# A nanobody against a PadR family regulator

The starting design is a nanobody that rests all three of its CDR loops on a PadR family transcriptional regulator from Actinomycetes.

Target sequence: MGKLLTEMLKGTLEGIVLAILSGRPAYGYEITAWLRDQGFSDIAEGTVYALLVRIERRGLVDVEKVPSEKGPPRKVYSLNAQGREYLEEFWRTWSFLAERLEQLREEGK

Starting nanobody: QLQLVESGGGLVQAGGSMRLSCAASRNIIDILMGWHRQAPGKQRELVAKILEKATYYADSVKGRFTISRDNTKNTVYLQMNSLKVEDTAVYYCAAQEFLSKTPYWGQGTQVTVSS

Predicted structure:
């Protein structure tokens, strides 16, 4: 079951991460842990961090650096206005796809 | 466990201001804290969240309400300005620990905005 989910995630994981941030700020490790708790247990930690780096470079999030007692500062991510615009497009695109898939499923009855 | 006690609610005229406080029974560092509210006959709705300095606000309160925290006092605040009658509700403090499925809730404090 994980293989099919992994293939579907390749195009949607960025949107999922933005959606999490649209309802709350979060640490990077919280995002990774949430994904694993929700059944995305095969997601590499590095994959999530690479997405967060890209999202930050594209100006879709604001970042607060928080001192860590042991190790480098942790980052708190929050979705900014540009990120909300991108997420709205993601939801529109997802809705389009979902409607087309549902039509196909109904036609096969 | 984590106990939350809200205070500071009461009666206020429209256009007025009020500050709510939420005292936690232990430290709230790295805990996602928030305020929710429930008007009579309505579902509880999110008002604001805070993680360290990062904040999130519902559209209906953005620009009027400010959430803040004082980790040395284990306390979260909600400063409410330009209050409207539709802000009338019971306001609840919430704490979401890392990976906890159920947030901790306070008992709530009533805010009534009269015209």
């Amino acid at each position: 079951m994980g293989k099919l989910l992994t293939e579907m995630l390749k195009g949607t994981l960025e949107g999922i991460v933005l959606a999490i941030l649209s309802g709350r700020p979060a640490y990077g490790y919280e995002i990774t842990a949430w994904l694993r708790d929700q059944g995305f247990s095969d997601i590499a930690e590095g994959t999530v961090y690479a997405l967060l780096v890209r999202i930050e470079r594209r100006g879709l999030v604001d970042v607060e650096k928080v001192p860590s007692e042991k190790g480098p500062p942790r980052k708190v991510y929050s979705l900014n206005a540009q990120g909300r615009e991108y997420l709205e497009e993601f939801w529109r695109t997802w809705s389009f796809l979902a409607e087309r898939l549902e039509q196909l499923r109904e036609e096969g009855k | 466990q984590l106990q939350l006690v809200e205070s500071g609610g009461g009666l206020v005229q429209a256009g007025g201001s009020m500050r709510l406080s939420c005292a936690a029974s232990r430290n709230i560092i790295d805990i996602l804290m928030g305020w929710h509210r429930q008007a009579p006959g309505k579902q509880r709705e999110l008002v604001a969240k805070i993680l360290e300095k990062a904040t999130y606000y519902a559209d209906s309160v953005k620009g009027r309400f400010t959430i803040s925290r004082d980790n040395t006092k284990n306390t979260v605040y909600l400063q409410m300005n330009s209050l409207k009658v539709e802000d009338t509700a019971v306001y609840y403090c919430a704490a979401q620990e890392f990976l906890s499925k159920t947030p901790y809730w306070g008992q709530g404090t009533q805010v009534t905005v009269s015209s």

Residues are numbered sequentially along each chain, not by an antibody scheme. The binder's CDR2 lies across the target's Arg24–Tyr27 loop and neighbouring strands. CDR1 meets the same loop and target Arg74, while CDR3 leans on the helix bearing target Glu30 and Ala33.

All structures and outcomes here are computed predictions, unconfirmed by experiment. Each round makes one or more swaps in the binder and compares the result with the baseline, the best design so far.

## 1. Tyr56→Asn

Binder Tyr56, in CDR2, lies against target Gly23 and Arg84. Modelled in complex with the target, the variant is seemingly a stronger binder, and it becomes the baseline. Asn56 hydrogen-bonds to the backbone of target Ser22 and touches target Arg24. A small amide may suit this exposed backbone, at least in this setting.

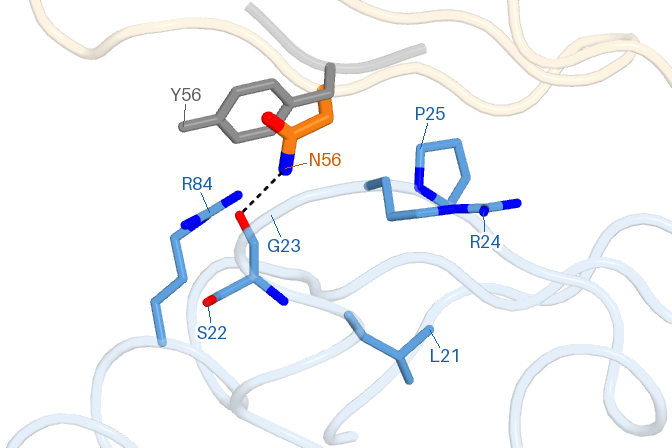
Tyr56→Asn near target Ser22, Gly23, Arg24 and Arg84, with the old side chain gray, the new one orange and target residues blue. Throughout, dashed lines are the polar contacts of just the one model drawn; some don't hold up in repeat predictions, and the text doesn't count them.

## 2. Asp30→Tyr

Binder Asp30, in CDR1, hydrogen-bonds to target Tyr27 and forms a salt bridge with target Arg74. By the model's reckoning, the variant binds far more weakly than the baseline. Tyr30 only grazes these partners. Losing the charge pair and hydrogen bond probably outweighs a new bond from binder Glu52 to target Tyr27.

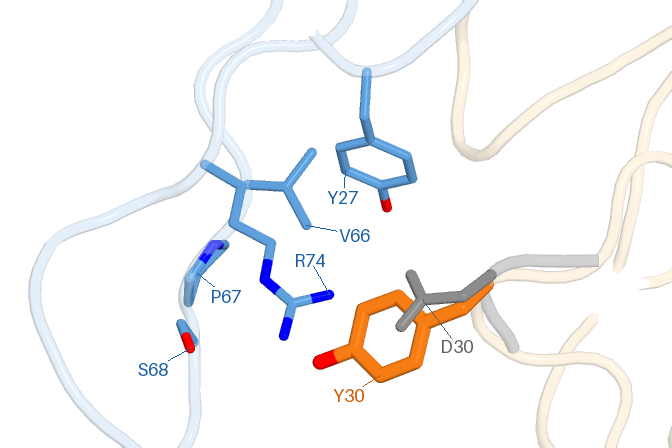
Asp30→Tyr beside target Tyr27, Val66, Pro67 and Arg74.

## 3. Phe98→Asn

Binder Phe98, in CDR3, rests on target Tyr29, Glu30 and Ala33. The swap is predicted to favor binding and is kept. Asn98 touches only target Glu30, but binder Gln96 gains a hydrogen bond to target Arg24. Binder Leu99, initially against target Ala33, now occupies a pocket between the target's loop and helices. Removing the ring may let CDR3 settle more closely.

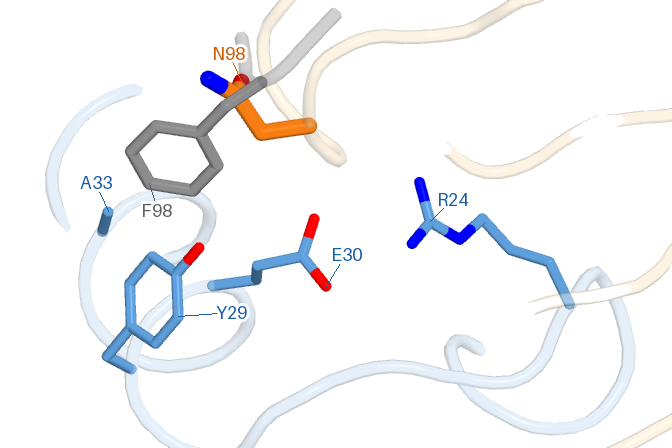
Phe98→Asn with target Arg24, Tyr29, Glu30 and Ala33.

## 4. Ser100→Gly

Binder Ser100 hydrogen-bonds to target Asp37. Checked in silico, the swap makes little difference, so serine stays. Gly100 merely brushes target Trp34, and binder Asn98 loses contact with target Glu30. Neither lost interaction appears essential.

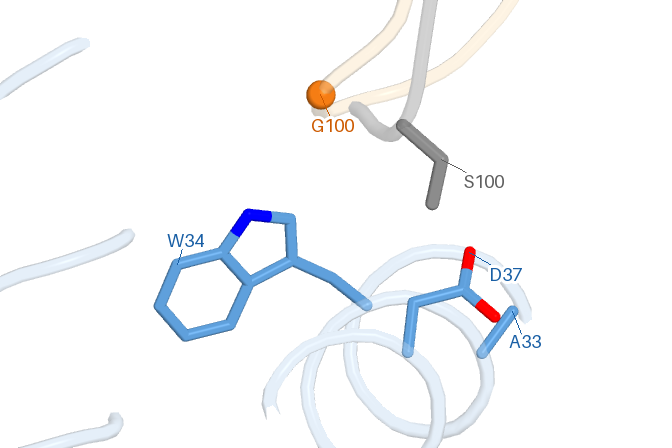
Ser100→Gly near target Ala33, Trp34 and Asp37.

## 5. Leu51→Met + Leu99→Glu

Binder Leu51 covers target Pro25, Ala26, Tyr27 and Val76. Binder Leu99 fills the pocket lined by target Ile20, Arg24, Ala26, Glu30, Ile31 and Trp34, its backbone hydrogen-bonding to that glutamate. The variant is expected to grip far less firmly, and the model cannot place it reliably. Burying a carboxylate is a plausible cause, though the two swaps cannot be separated.

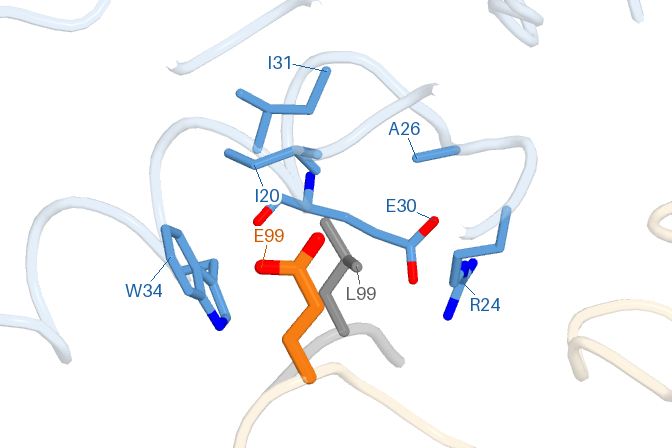
Leu99→Glu, overlaid on the earlier design's pose, among target Ile20, Glu30, Ile31 and Trp34.

## 6. Leu99→Arg

This round changes only the binder's pocket-filling leucine. Against the baseline, the swap lowers predicted affinity. Arg99 touches target Trp34 but gives up the rest of the pocket and brings its positive charge near target Arg24. Lost hydrophobic contact and repulsion probably both contribute.

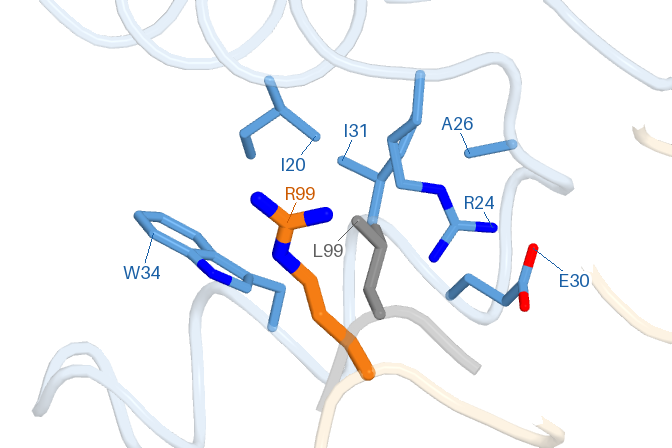
Leu99→Arg with target Ile20, Arg24, Ile31 and Trp34.

## 7. Asp30→Trp + Asn56→Gln

Binder Asp30 pairs with target Tyr27 and Arg74, while binder Asn56 now hydrogen-bonds to target Arg84 as well as the Ser22 backbone. In the modelled complex, the variant seems a weaker binder. Trp30 only skims target Tyr27, and Gln56 keeps just the backbone bond. Round 2 makes the missing aspartate the likelier cause, though neither swap is isolated.

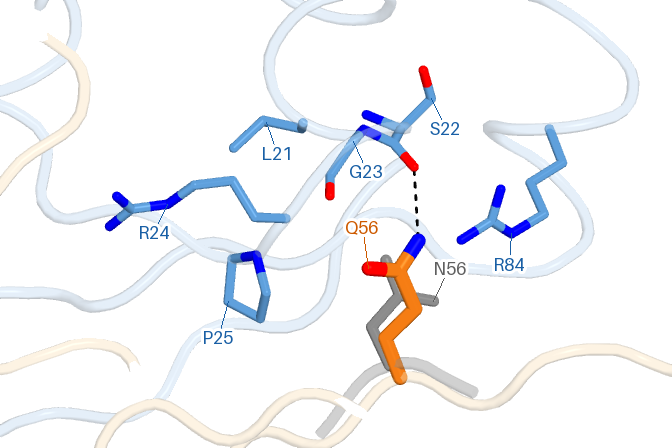
Asn56→Gln near target Ser22, Gly23 and Arg84.

## 8. Ala54→Tyr

Binder Ala54, in CDR2, touches target Pro25 and hydrogen-bonds through its backbone to target Glu64. The model rates the variant a weaker binder than the baseline. Tyr54 spreads across the target's strands and bonds to the backbone of target Val63 and Glu64, while binder Asp30 loses its bond to target Tyr27. The ring may gain its contacts by disturbing a better arrangement nearby.

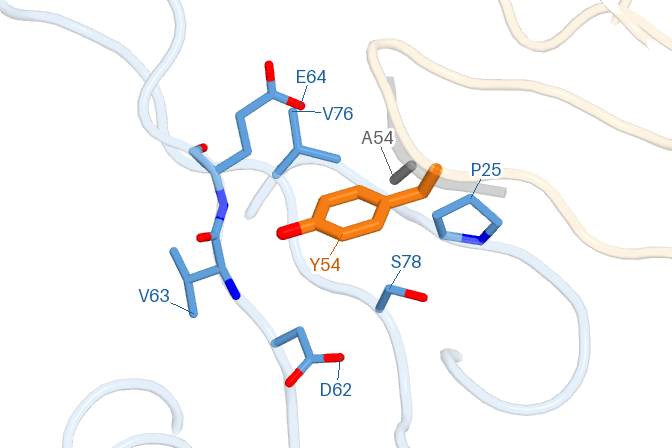
Ala54→Tyr with target Pro25, Asp62, Val63, Glu64, Val76 and Ser78.

## 9. Leu99→Val + Ser100→Tyr

Binder Leu99 sits in the pocket, and its neighbour Ser100 bonds to target Asp37. Together the swaps are computed to be unfavorable for binding. Both new side chains rest on target Ala33, and binder Lys49 and Gln96 lose their hydrogen bonds to the target. Valine may be too short for the pocket, or tyrosine may displace the loop.

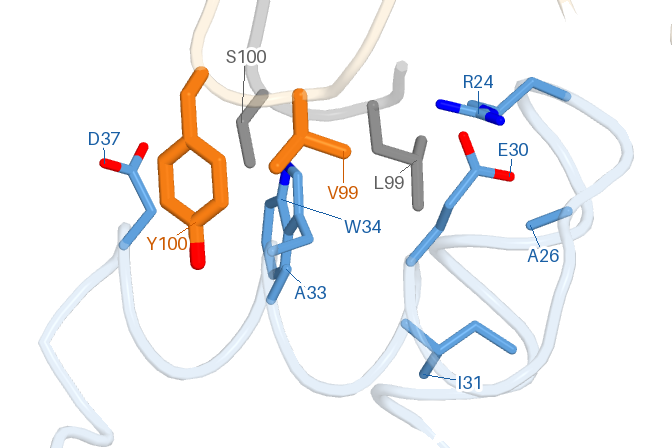
Leu99→Val + Ser100→Tyr near target Ile31, Ala33, Trp34 and Asp37.

## 10. Asn56→Tyr

Binder Asn56, bonded to target Ser22 and Arg84, reverts to the starting residue. In silico this looks like a wash, and asparagine stays. Tyr56 makes only glancing contacts. The advantage seen in round 1 apparently depends on context, perhaps fading once CDR3 is reseated.

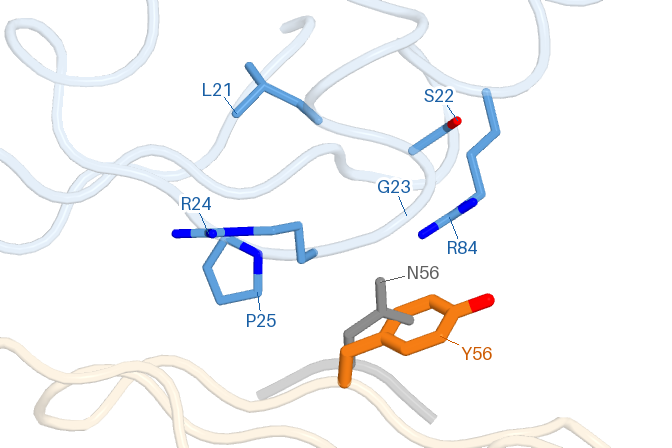
Asn56→Tyr beside target Ser22, Gly23, Pro25 and Arg84.

## 11. Leu99→Asp

Binder Leu99 nestles among target Ile20, Ile31 and Trp34. The swap yields a binder predicted to grip far less firmly, with no dependable bound arrangement. A short carboxylate is probably costly to strip of water in a largely hydrophobic pocket beside target Glu30.

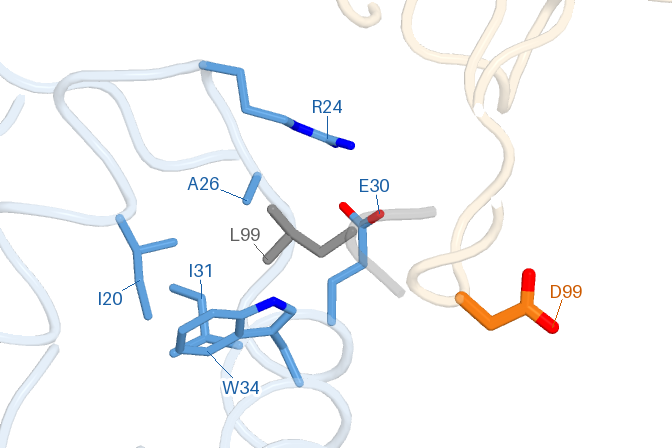
Leu99→Asp, overlaid on the earlier design's pose, among target Ile20, Glu30, Ile31 and Trp34.

## 12. Gln96→Glu

Binder Gln96 hydrogen-bonds to target Arg24. Relative to the baseline, the swap lowers computed affinity. Despite its complementary charge, Glu96 scarcely reaches the arginine. Binder Asn98 loses its contact with target Glu30, and binder Lys49 and Leu99 lose their hydrogen bonds. The neutral amide may help hold CDR3 in position.

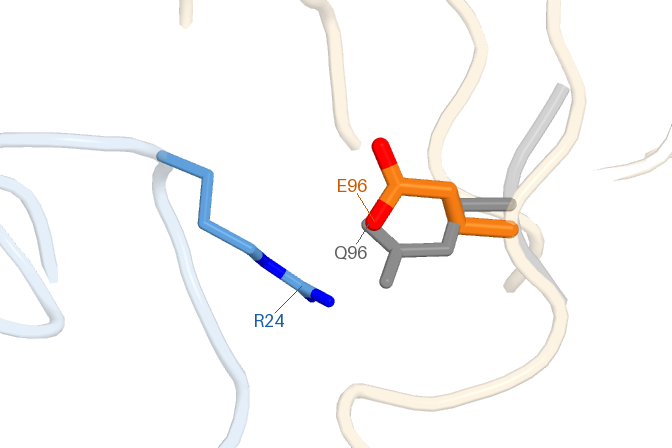
Gln96→Glu beside target Arg24.

## 13. Leu51→Ser + Glu97→Gln

Binder Leu51 spans the target loop and Val76, whereas binder Glu97 only brushes target Glu30. As modelled, the variant seems a far weaker binder, and its placement is uncertain. Losing leucine's hydrophobic surface is the likelier cause, but the lost charge could also matter.

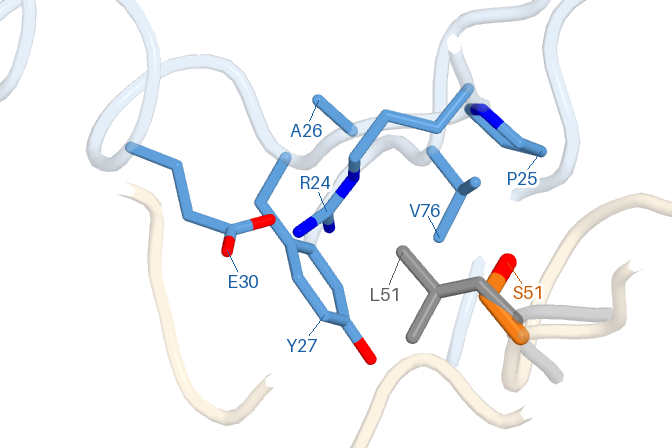
Leu51→Ser, overlaid on the earlier design's pose, with target Pro25, Ala26, Tyr27 and Val76.

## 14. Leu32→Phe

Binder Leu32, in CDR1, lies against target Arg24. By the model's estimate, the variant binds far more weakly. Phe32 keeps that contact and adds target Pro25, so the contacts do not explain the drop.

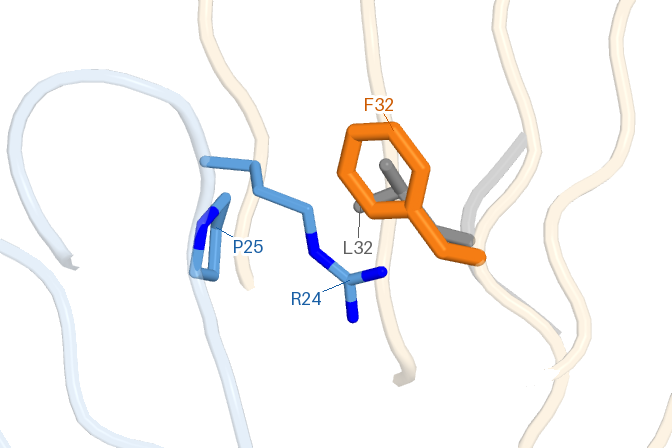
Leu32→Phe with target Arg24 and Pro25.

## 15. Asp30→Val + Glu52→Met

Binder Asp30 engages target Tyr27 and Arg74. Binder Glu52 rests on target Val66 and Val76, near the like charge of target Glu64. The pair is predicted to be highly unfavorable for binding. Met52 keeps the valine contacts without the repulsion, but Val30 makes no polar bonds, and binder Ala54 loses its backbone bond to target Glu64. The missing aspartate is again a suspect, though not an isolated one.

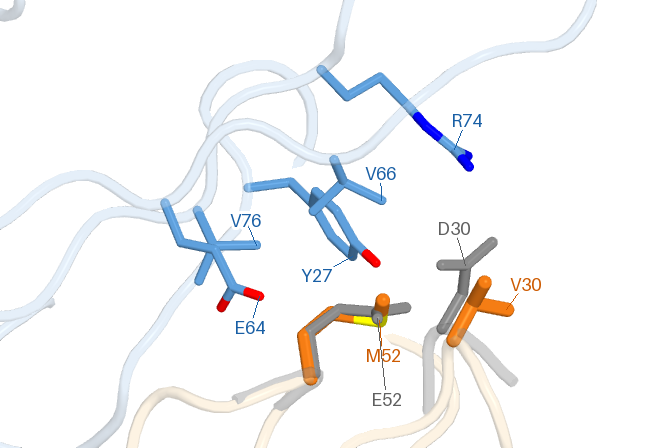
Asp30→Val + Glu52→Met with target Tyr27, Glu64, Val66, Arg74 and Val76.

## 16. Leu32→Gln

Binder Leu32, against target Arg24, gives way to a polar side chain. Checked in silico, this looks like a large downgrade. Gln32 still touches the arginine, so contacts again offer no explanation. Together with round 14, the result suggests that both leucine's shape and its nonpolar character matter.

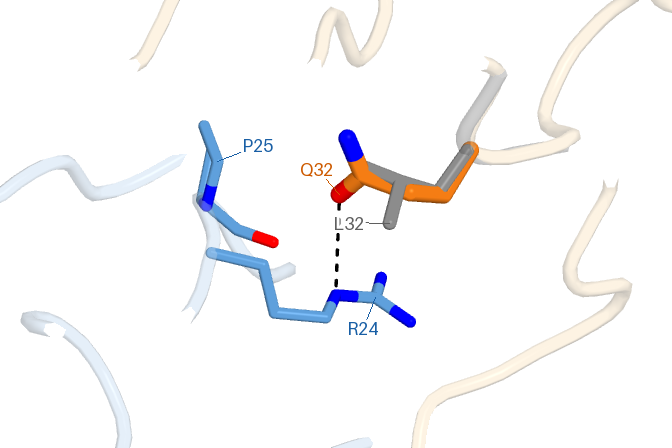
Leu32→Gln with target Arg24 and Pro25.

## 17. Lys49→Gln + Asn56→Gln

Binder Lys49, in CDR2, bonds to the backbone of target Gly23 and lies against target Arg24. Binder Asn56 bonds to target Ser22 and Arg84. The pair raises predicted affinity over the baseline and is kept. Gln49 preserves lysine's contacts and adds target Pro25, while Gln56 retains only the Ser22 bond. Removing a positive charge beside target Arg24 may help, but the gain belongs to the swaps jointly.

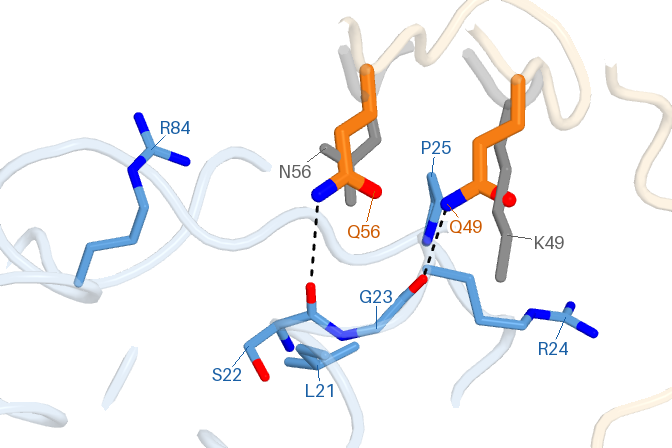
Lys49→Gln + Asn56→Gln near target Ser22, Gly23, Arg24, Pro25 and Arg84.

## What the target asks of a binder

The best design of the series comes from round 17. It differs from the start by Lys49→Gln + Tyr56→Gln + Phe98→Asn and is predicted to bind far better, with a confidently modelled interface.

Final nanobody: QLQLVESGGGLVQAGGSMRLSCAASRNIIDILMGWHRQAPGKQRELVAQILEKATQYADSVKGRFTISRDNTKNTVYLQMNSLKVEDTAVYYCAAQENLSKTPYWGQGTQVTVSS

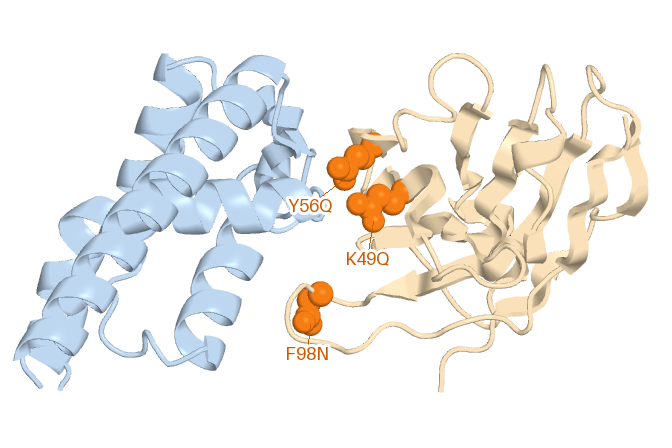
The final complex, with the target pale blue, the binder pale orange and side chains that differ from the start as orange spheres.

The predictions favor a hydrophobic core of binder leucines: Leu99 in the pocket by target Ile31 and Trp34, Leu51 across the target loop and Val76, and Leu32 against target Arg24. Beside this core, they favor binder Asp30 paired with target Tyr27 and Arg74, and a small residue at binder position 54, whose backbone bonds to target Glu64.

Around the rim, the predictions favor neutral amides: binder Gln49 and Gln56 against the target backbone, Gln96 at target Arg24, and Asn98 in place of an aromatic ring. Binder positions 56 and 100 appear comparatively tolerant.

They disfavor a charge at binder position 99, an acid at 96, a bulky ring at 32 or 54, a polar residue at 32, and the loss of Asp30. Extra contacts alone do not ensure better predicted binding.